User: The target is a dual specificity phosphatase catalytic domain-containing protein from Adineta.

Target sequence: MGQGMSEVASGVYVTSALVARQSKVLDEFGITHVISIQAKPINPFAHREYLLIPAKDHVSQDLLQFAGQCNDFIHSARLNQGKVLIHW

Starting nanobody, numbered sequentially: QVQLQESGGGLVQAGGSLRLSCAASRSDVLKYQMNWYRQPPGMQRELVATILLRGRPFYADSVKGRFTISRDRARNTVYLQMNSLKPEDTGVYYCNAWVEDEGDGDLDGYWGQGTQVTVSS

Predicted structure:
Amino acid sequence: MGQGMSEVASGVYVTSALVARQSKVLDEFGITHVISIQAKPINPFAHREYLLIPAKDHVSQDLLQFAGQCNDFIHSARLNQGKVLIHW
Amino acid sequence: QVQLQESGGGLVQAGGSLRLSCAASRSDVLKYQMNWYRQPPGMQRELVATILLRGRPFYADSVKGRFTISRDRARNTVYLQMNSLKPEDTGVYYCNAWVEDEGDGDLDGYWGQGTQVTVSS
Repeated sequence: MGQGMSEVASGVYVTSALVARQSKVLDEFGITHVISIQAKPINPFAHREYLLIPAKDHVSQDLLQFAGQCNDFIHSARLNQGKVLIHW
Repeated sequence: QVQLQESGGGLVQAGGSLRLSCAASRSDVLKYQMNWYRQPPGMQRELVATILLRGRPFYADSVKGRFTISRDRARNTVYLQMNSLKPEDTGVYYCNAWVEDEGDGDLDGYWGQGTQVTVSS
């Protein structure tokens, strides 16, 4: 169950969309914040903070417009001693 | 289906204020992430502000400190308070609800038709 969860920076994890949908797994890792980069919107779980990034891809440069938003979200999570999961 | 309707745009002199409203046809839409975008003349649509599930806002650098996004679930409305307006704030402002919905799970979610904001010098 811990497979597919990679810590890429202190308190920042990357995983698959499948694992990211399993609320119990996220709770076991202490995930408090989720960045979801997907083609379709999802219904987030209310006890965690979600940042939803649309990723219907025309070019990778469209995603660069969200880099500031993602950085702000991660910074906020770290100030509150939270852990961030990113998936796509 | 979800319908979003923006209002509150208009012509205003630089330094002035406007409050944009985005009314949603369903109240459950407002519990999710809501966004304001703008499209300046001859340019592509750009993100202006976001309000997250639990109420945390985000602002583009160009509007930070001047614009405030808020949500009133009783009135089923999201607002964008725009203060200290500049000519470069001119454009069509769109609200956007990014929510999973039955039958219409499009990439970009639901959009309003926009409201024009024109800031004269």

Advisor: All structures and binding outcomes here are computed, and none has been tested by experiment.

User: What do L52G in CDR2 and L107F in CDR3 do together?

Advisor: They are predicted to destabilize the complex greatly, so the starting design remains the template, our best so far. Binder L52 originally rests against target L51 and F73, and binder L107 against target A39 and K56. The candidate has no reliable pose. Glycine removes a hydrophobic side chain, but either substitution could be responsible.

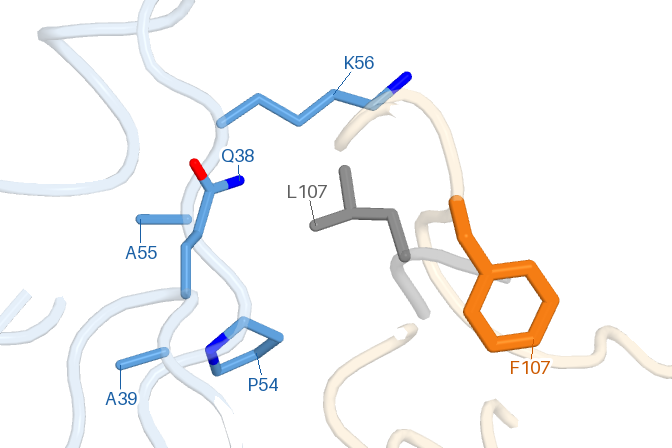
L107F near target A39 and K56, with the old side chain gray, the new one orange and target residues blue. Dashes in these pictures mark polar contacts in a single prediction; the text goes by what most predictions agree on, which may be fewer bonds.

User: What about D104E in CDR3?

Advisor: Predicted binding is about the same, and the template stays. Neither acid holds a steady contact with the target, and a new contact between binder E100 and target P41 brings no clear benefit.

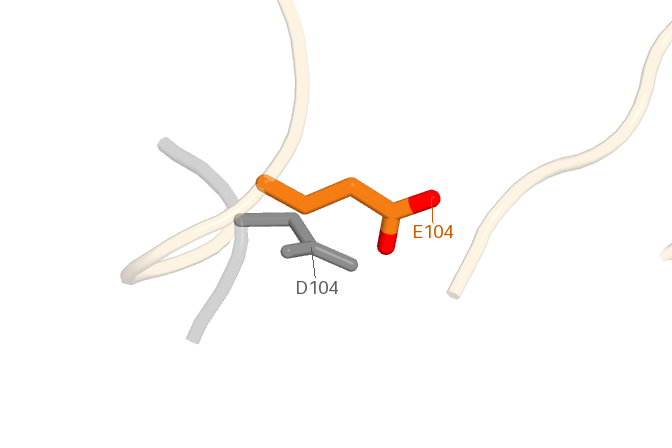
D104E, with no target residue close enough to draw.

User: And L107I?

Advisor: It is an equally good predicted binder and is not kept. Isoleucine meets target A39 and K56 just as leucine does, suggesting that either branching pattern fits.

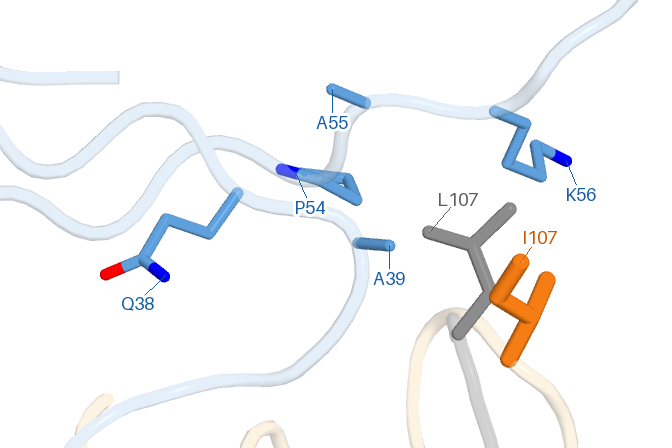
L107I beside target A39 and K56.

User: What happens with G105E in CDR3?

Advisor: The complex is predicted to be about as stable, so the template stands. Neither residue engages the target consistently, leaving the added charge without a partner.

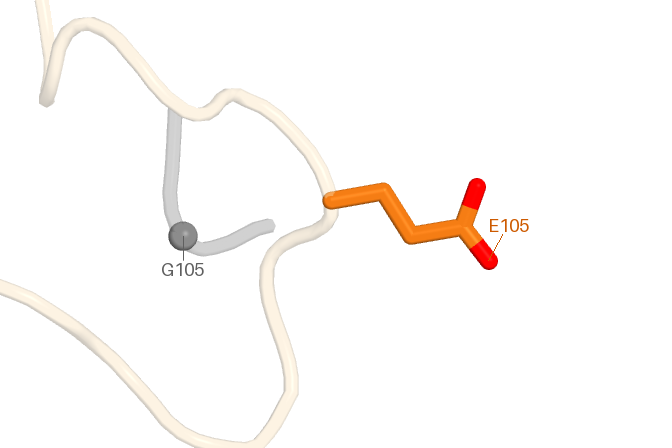
G105E, with the old binder overlaid on the new pose and no target residue within drawing range.

User: Suppose R56Q in CDR2 accompanies L107I.

Advisor: Expected binding hardly changes, and neither is retained. Binder Q56 keeps arginine's hydrogen bond to target S76 but gives up its salt bridge to D72, while binder I107 only grazes target A39 and K40. New contacts may compensate: binder L53's backbone bonds to target E49, and binder D108 meets target K56.

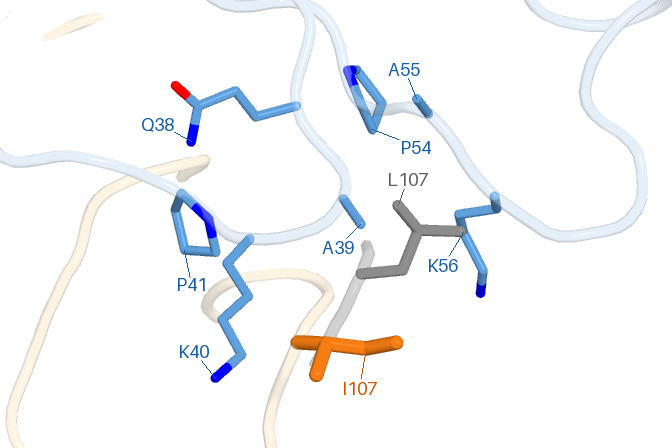
L107I near target A39, K40 and K56.

User: How does L107F fare alone?

Advisor: It is expected to be a stronger binder and becomes the template. The contacts do not readily explain why: phenylalanine merely brushes target A39, where leucine packs against A39 and K56, although binder R54 now reaches target H47. The result points to L52G as the likely problem in the first candidate.

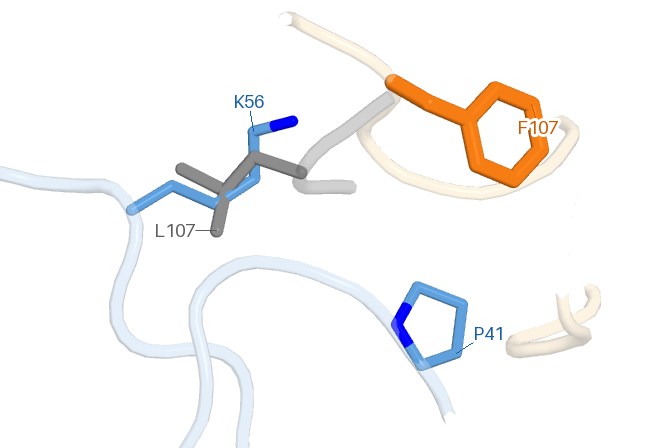
L107F near target P41 and K56, with the old binder overlaid on the new pose.

User: What about Y32R in CDR1, L53W in CDR2 and D108I in CDR3?

Advisor: The trio leaves predicted binding essentially unchanged and is set aside. Binder W53 settles against target A46, whereas leucine only skims P44 and R48. Meanwhile, binder R32 loosens tyrosine's contact with target P44, and binder I108 loses aspartate's contact with target K56. Gains and losses may cancel.

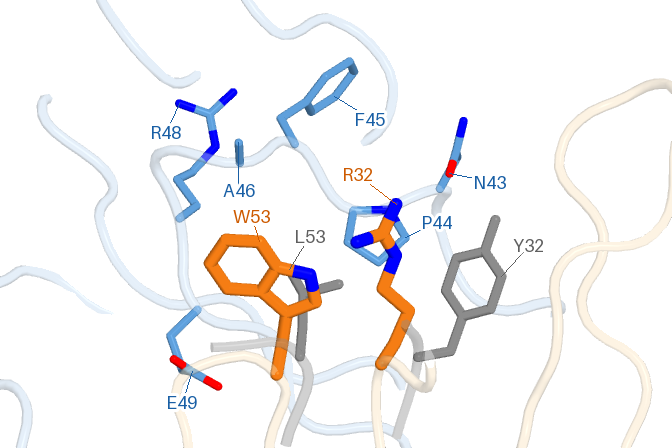
L53W and Y32R around target P44, A46 and R48.

User: And L53E with W98R and G105Y in CDR3?

Advisor: This is a far poorer predicted binder, so the template holds. No dependable pose emerges. In the template, binder L53 and G105 make only glancing contacts, but W98 lies against target K40, L52 and P54. A charged arginine may suit that largely nonpolar surface badly, though its effect is not isolated.

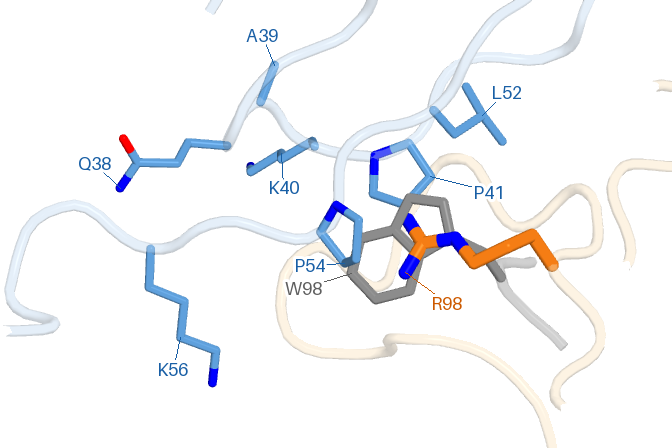
W98R near target K40, L52 and P54.

User: What does K31L in CDR1 do?

Advisor: It has little effect on predicted stability and is not adopted. Neither side chain has a lasting target contact, and binder R54 slips away from target H47 at no evident cost.

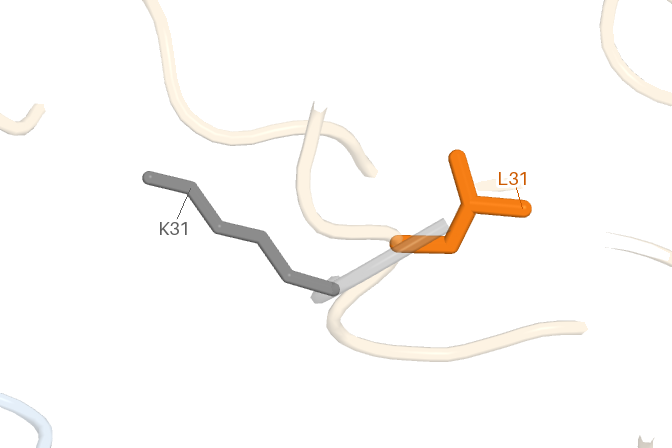
K31L, with no target residue near enough to show.

User: How about F58I in CDR2?

Advisor: The candidate is expected to be a weaker binder and is dropped. Binder F58 spans Q69, D72 and F73 on a target helix, while isoleucine reaches only Q69. The reduced coverage probably outweighs a new salt bridge between binder D108 and target K56.

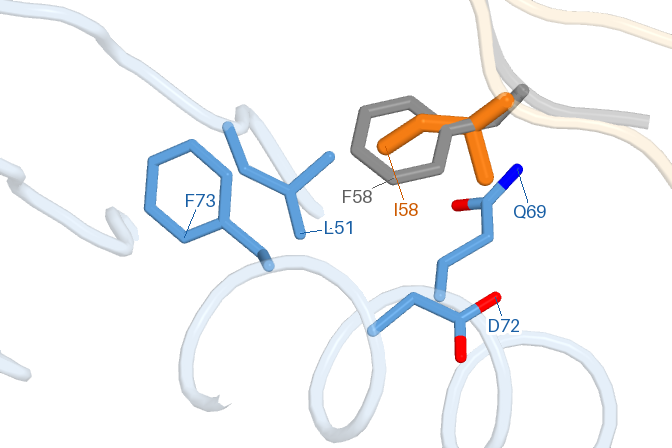
F58I facing target Q69, D72 and F73.

User: What if F58R is paired with W98Y?

Advisor: The pair is predicted to destabilize the complex severely, and the template is unchanged. It replaces both the ring against the target helix and the ring against target K40, L52 and P54. Both replacements are more polar, which may matter, but without a trustworthy pose the cause is unclear.

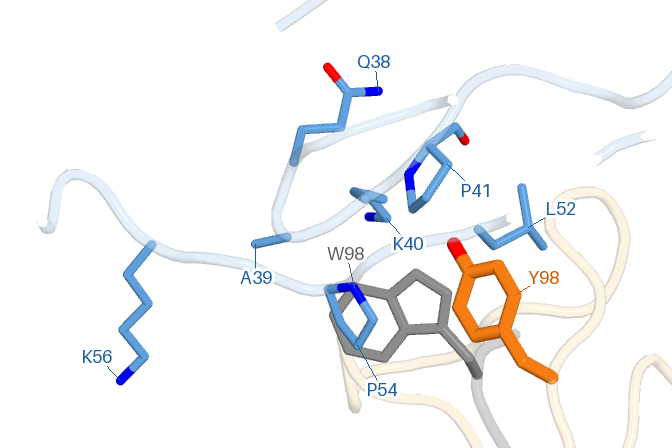
W98Y near target K40, L52 and P54.

User: What comes of L53N, R56T and W98L?

Advisor: Together they make a much better predicted binder, and all enter the template. Where binder L53 has only faint contacts, asparagine packs against target P44 and Y50 and hydrogen-bonds to the backbone of R48 and Y50. Its amide can both donate and accept hydrogen bonds, which suits exposed backbone.

Binder T56 bonds to target E49, replacing arginine's bond to S76. Binder L98 keeps target L52 and P54 and trades K40 for P41. Binder L52, R54 and F107 also gain target Y50, R48 and K56, respectively. No single substitution can be given the credit.

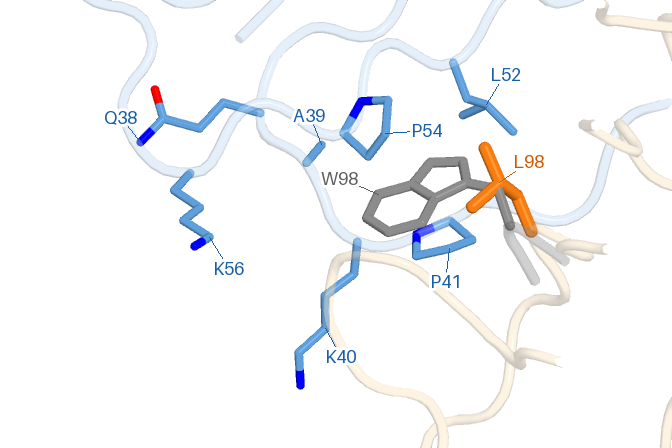
W98L among target K40, P41, L52 and P54.

User: What about R54V in CDR2?

Advisor: A much weaker binder is expected, so R54 stays. The arginine runs along target H47, R48 and E49, hydrogen-bonding to the A46 backbone and, through its own backbone, to E49. Short, nonpolar valine retains only packing against E49. Binder L52 and N53 lose contacts too, suggesting that arginine helps seat the whole loop.

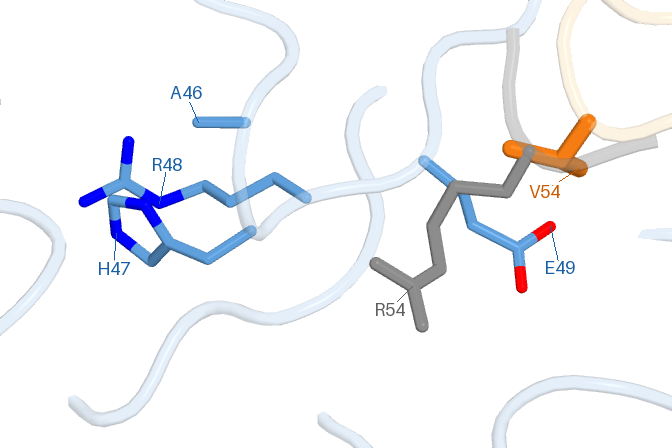
R54V beside target A46, H47, R48 and E49.

User: And M34V in CDR1 with F58L?

Advisor: They are predicted to stabilize the complex, and both join the template. Binder L58 keeps target Q69 and D72 and exchanges F73 for L51. Given the isoleucine result, shape may matter more here than aromaticity. Neither M34 nor V34 steadily touches the target, but an indirect effect is possible.

Elsewhere, binder Y32 and E100 gain contacts with target N43, and framework L47 with target Q69, while binder F107 leaves target K56.

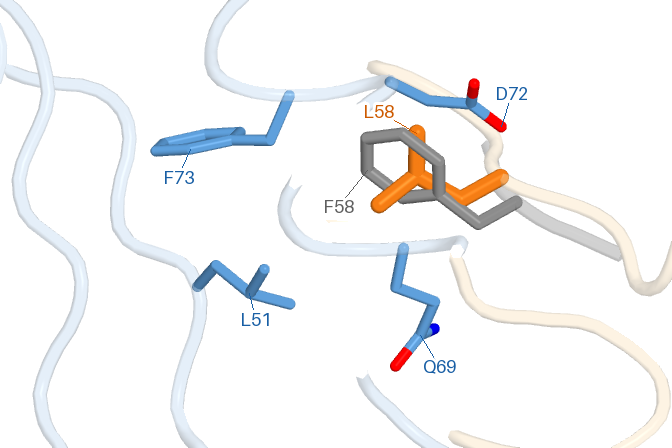
F58L facing target L51, Q69, D72 and F73.

User: How do L98K and E100I in CDR3 compare?

Advisor: They give a poorer predicted binder and are not carried forward. Binder K98 keeps target L52 but loses P41. Binder E100 forms a salt bridge with target R21, packs against I42 and N43, and hydrogen-bonds with N43, whereas isoleucine only meets P44. Binder Y32, N53 and G103 also shed contacts. Either the lost polar network or lysine's charge on a nonpolar patch could be responsible.

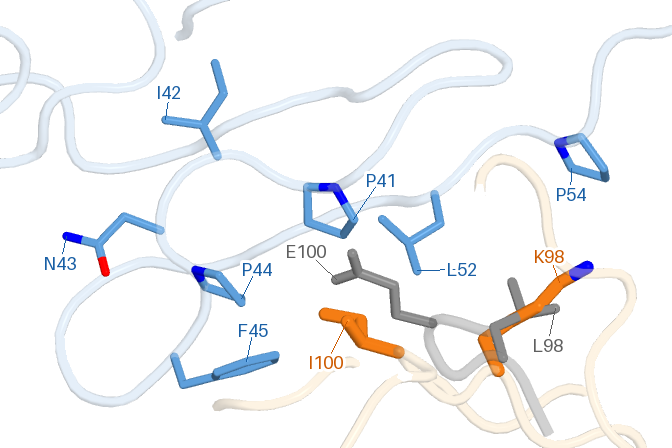
E100I and L98K near target P41, I42, N43, P44 and L52.

User: What does N53S do?

Advisor: It is predicted to destabilize the complex sharply, so N53 remains. Serine touches target F45 and bonds to E49, but lacks asparagine's bonds to the R48 and Y50 backbone, probably because one short hydroxyl cannot bridge them. Binder Y32 also loses target N43 and P44, and binder L52 loses target Y50.

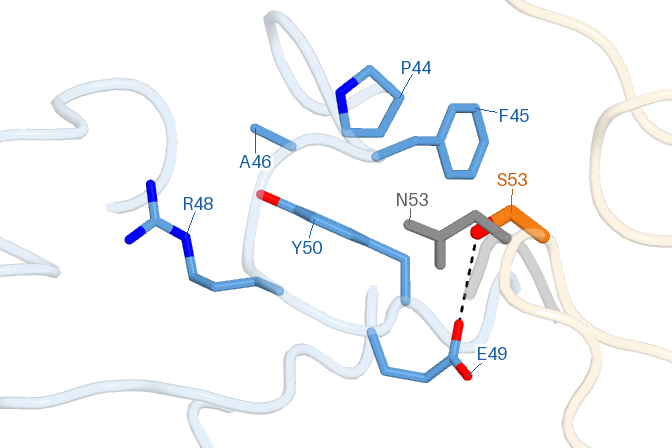
N53S near target F45, R48, E49 and Y50.

User: And N53L with E100D?

Advisor: This candidate is expected to be a far weaker binder, leaving the template in place. Binder L53 keeps the backbone bond to target E49, but its side chain cannot hydrogen-bond. Binder D100 only grazes target P44, perhaps being too short for glutamate's links to R21 and N43. New contacts from binder F107 to target K40 and L52 do not make up the difference, and either substitution may contribute to the loss.

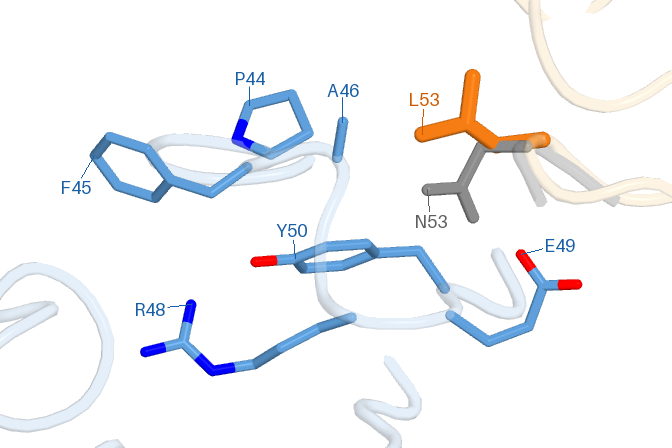
N53L near target P44, R48, E49 and Y50.

User: What about Y32Q?

Advisor: It is a much poorer predicted binder, and Y32 is retained. Tyrosine lies against target N43 and P44, while glutamine shifts to P44 and F45. Binder L52, L98 and E100 lose target Y50, P41 and I42, respectively, so the ring may help hold this interface in register.

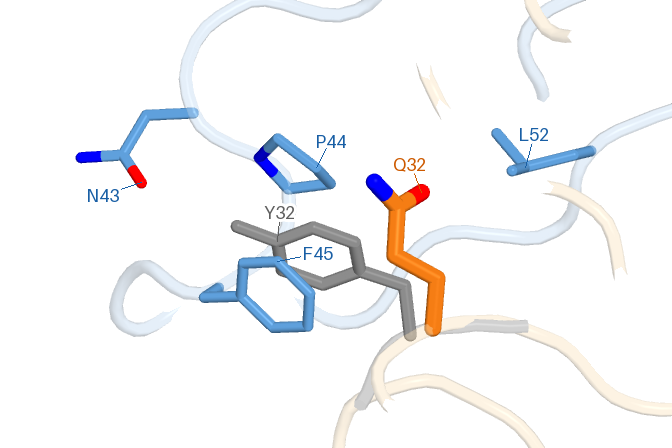
Y32Q beside target N43, P44 and F45.

User: Which design is best overall, and what does this target want?

Advisor: The best carries M34V, L53N, R56T, F58L, W98L and L107F. It is a far better predicted binder than the start, with a confidently modelled interface.

Final sequence: QVQLQESGGGLVQAGGSLRLSCAASRSDVLKYQVNWYRQPPGMQRELVATILNRGTPLYADSVKGRFTISRDRARNTVYLQMNSLKPEDTGVYYCNALVEDEGDGDFDGYWGQGTQVTVSS

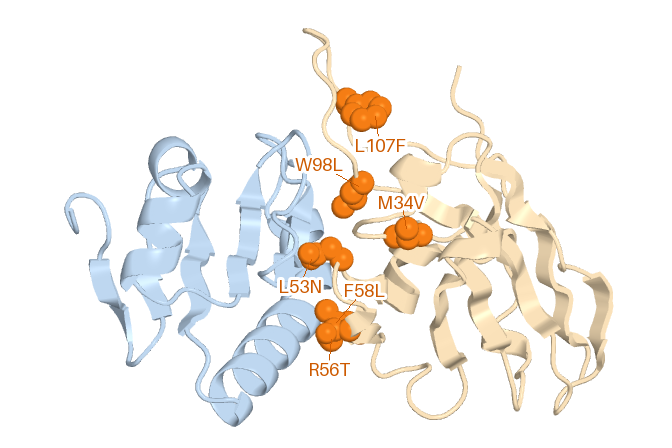
The final complex, with the target pale blue, the binder pale orange and the substituted side chains as orange spheres.

The predictions favor a CDR2 that hydrogen-bonds along target A46 to Y50, using an amide at binder position 53, a long arginine at 54 and, less certainly, threonine at 56. Beside it, they favor hydrophobic packing, with binder L52 against target L51 and F73, and binder L58 against target L51 and the helix. Binder Q33 and T50 add hydrogen bonds to target L52 and Q69, while framework L47 and K64 meet target F66 and D72, though none of these is varied.

Around target P41 to P44, the favored binder residues are tyrosine at 32, leucine at 98 and glutamate at 100, which also reaches target R21. Phenylalanine is favored at 107 despite having no steady contact in the final model, while 31 and 104 appear tolerant.

The predictions argue against Y32Q, N53S, R54V and F58I. With less certainty, because they appear only in combinations, they also disfavor glycine at 52, a positive charge at 58 or 98, and shortening or removing the acid at 100.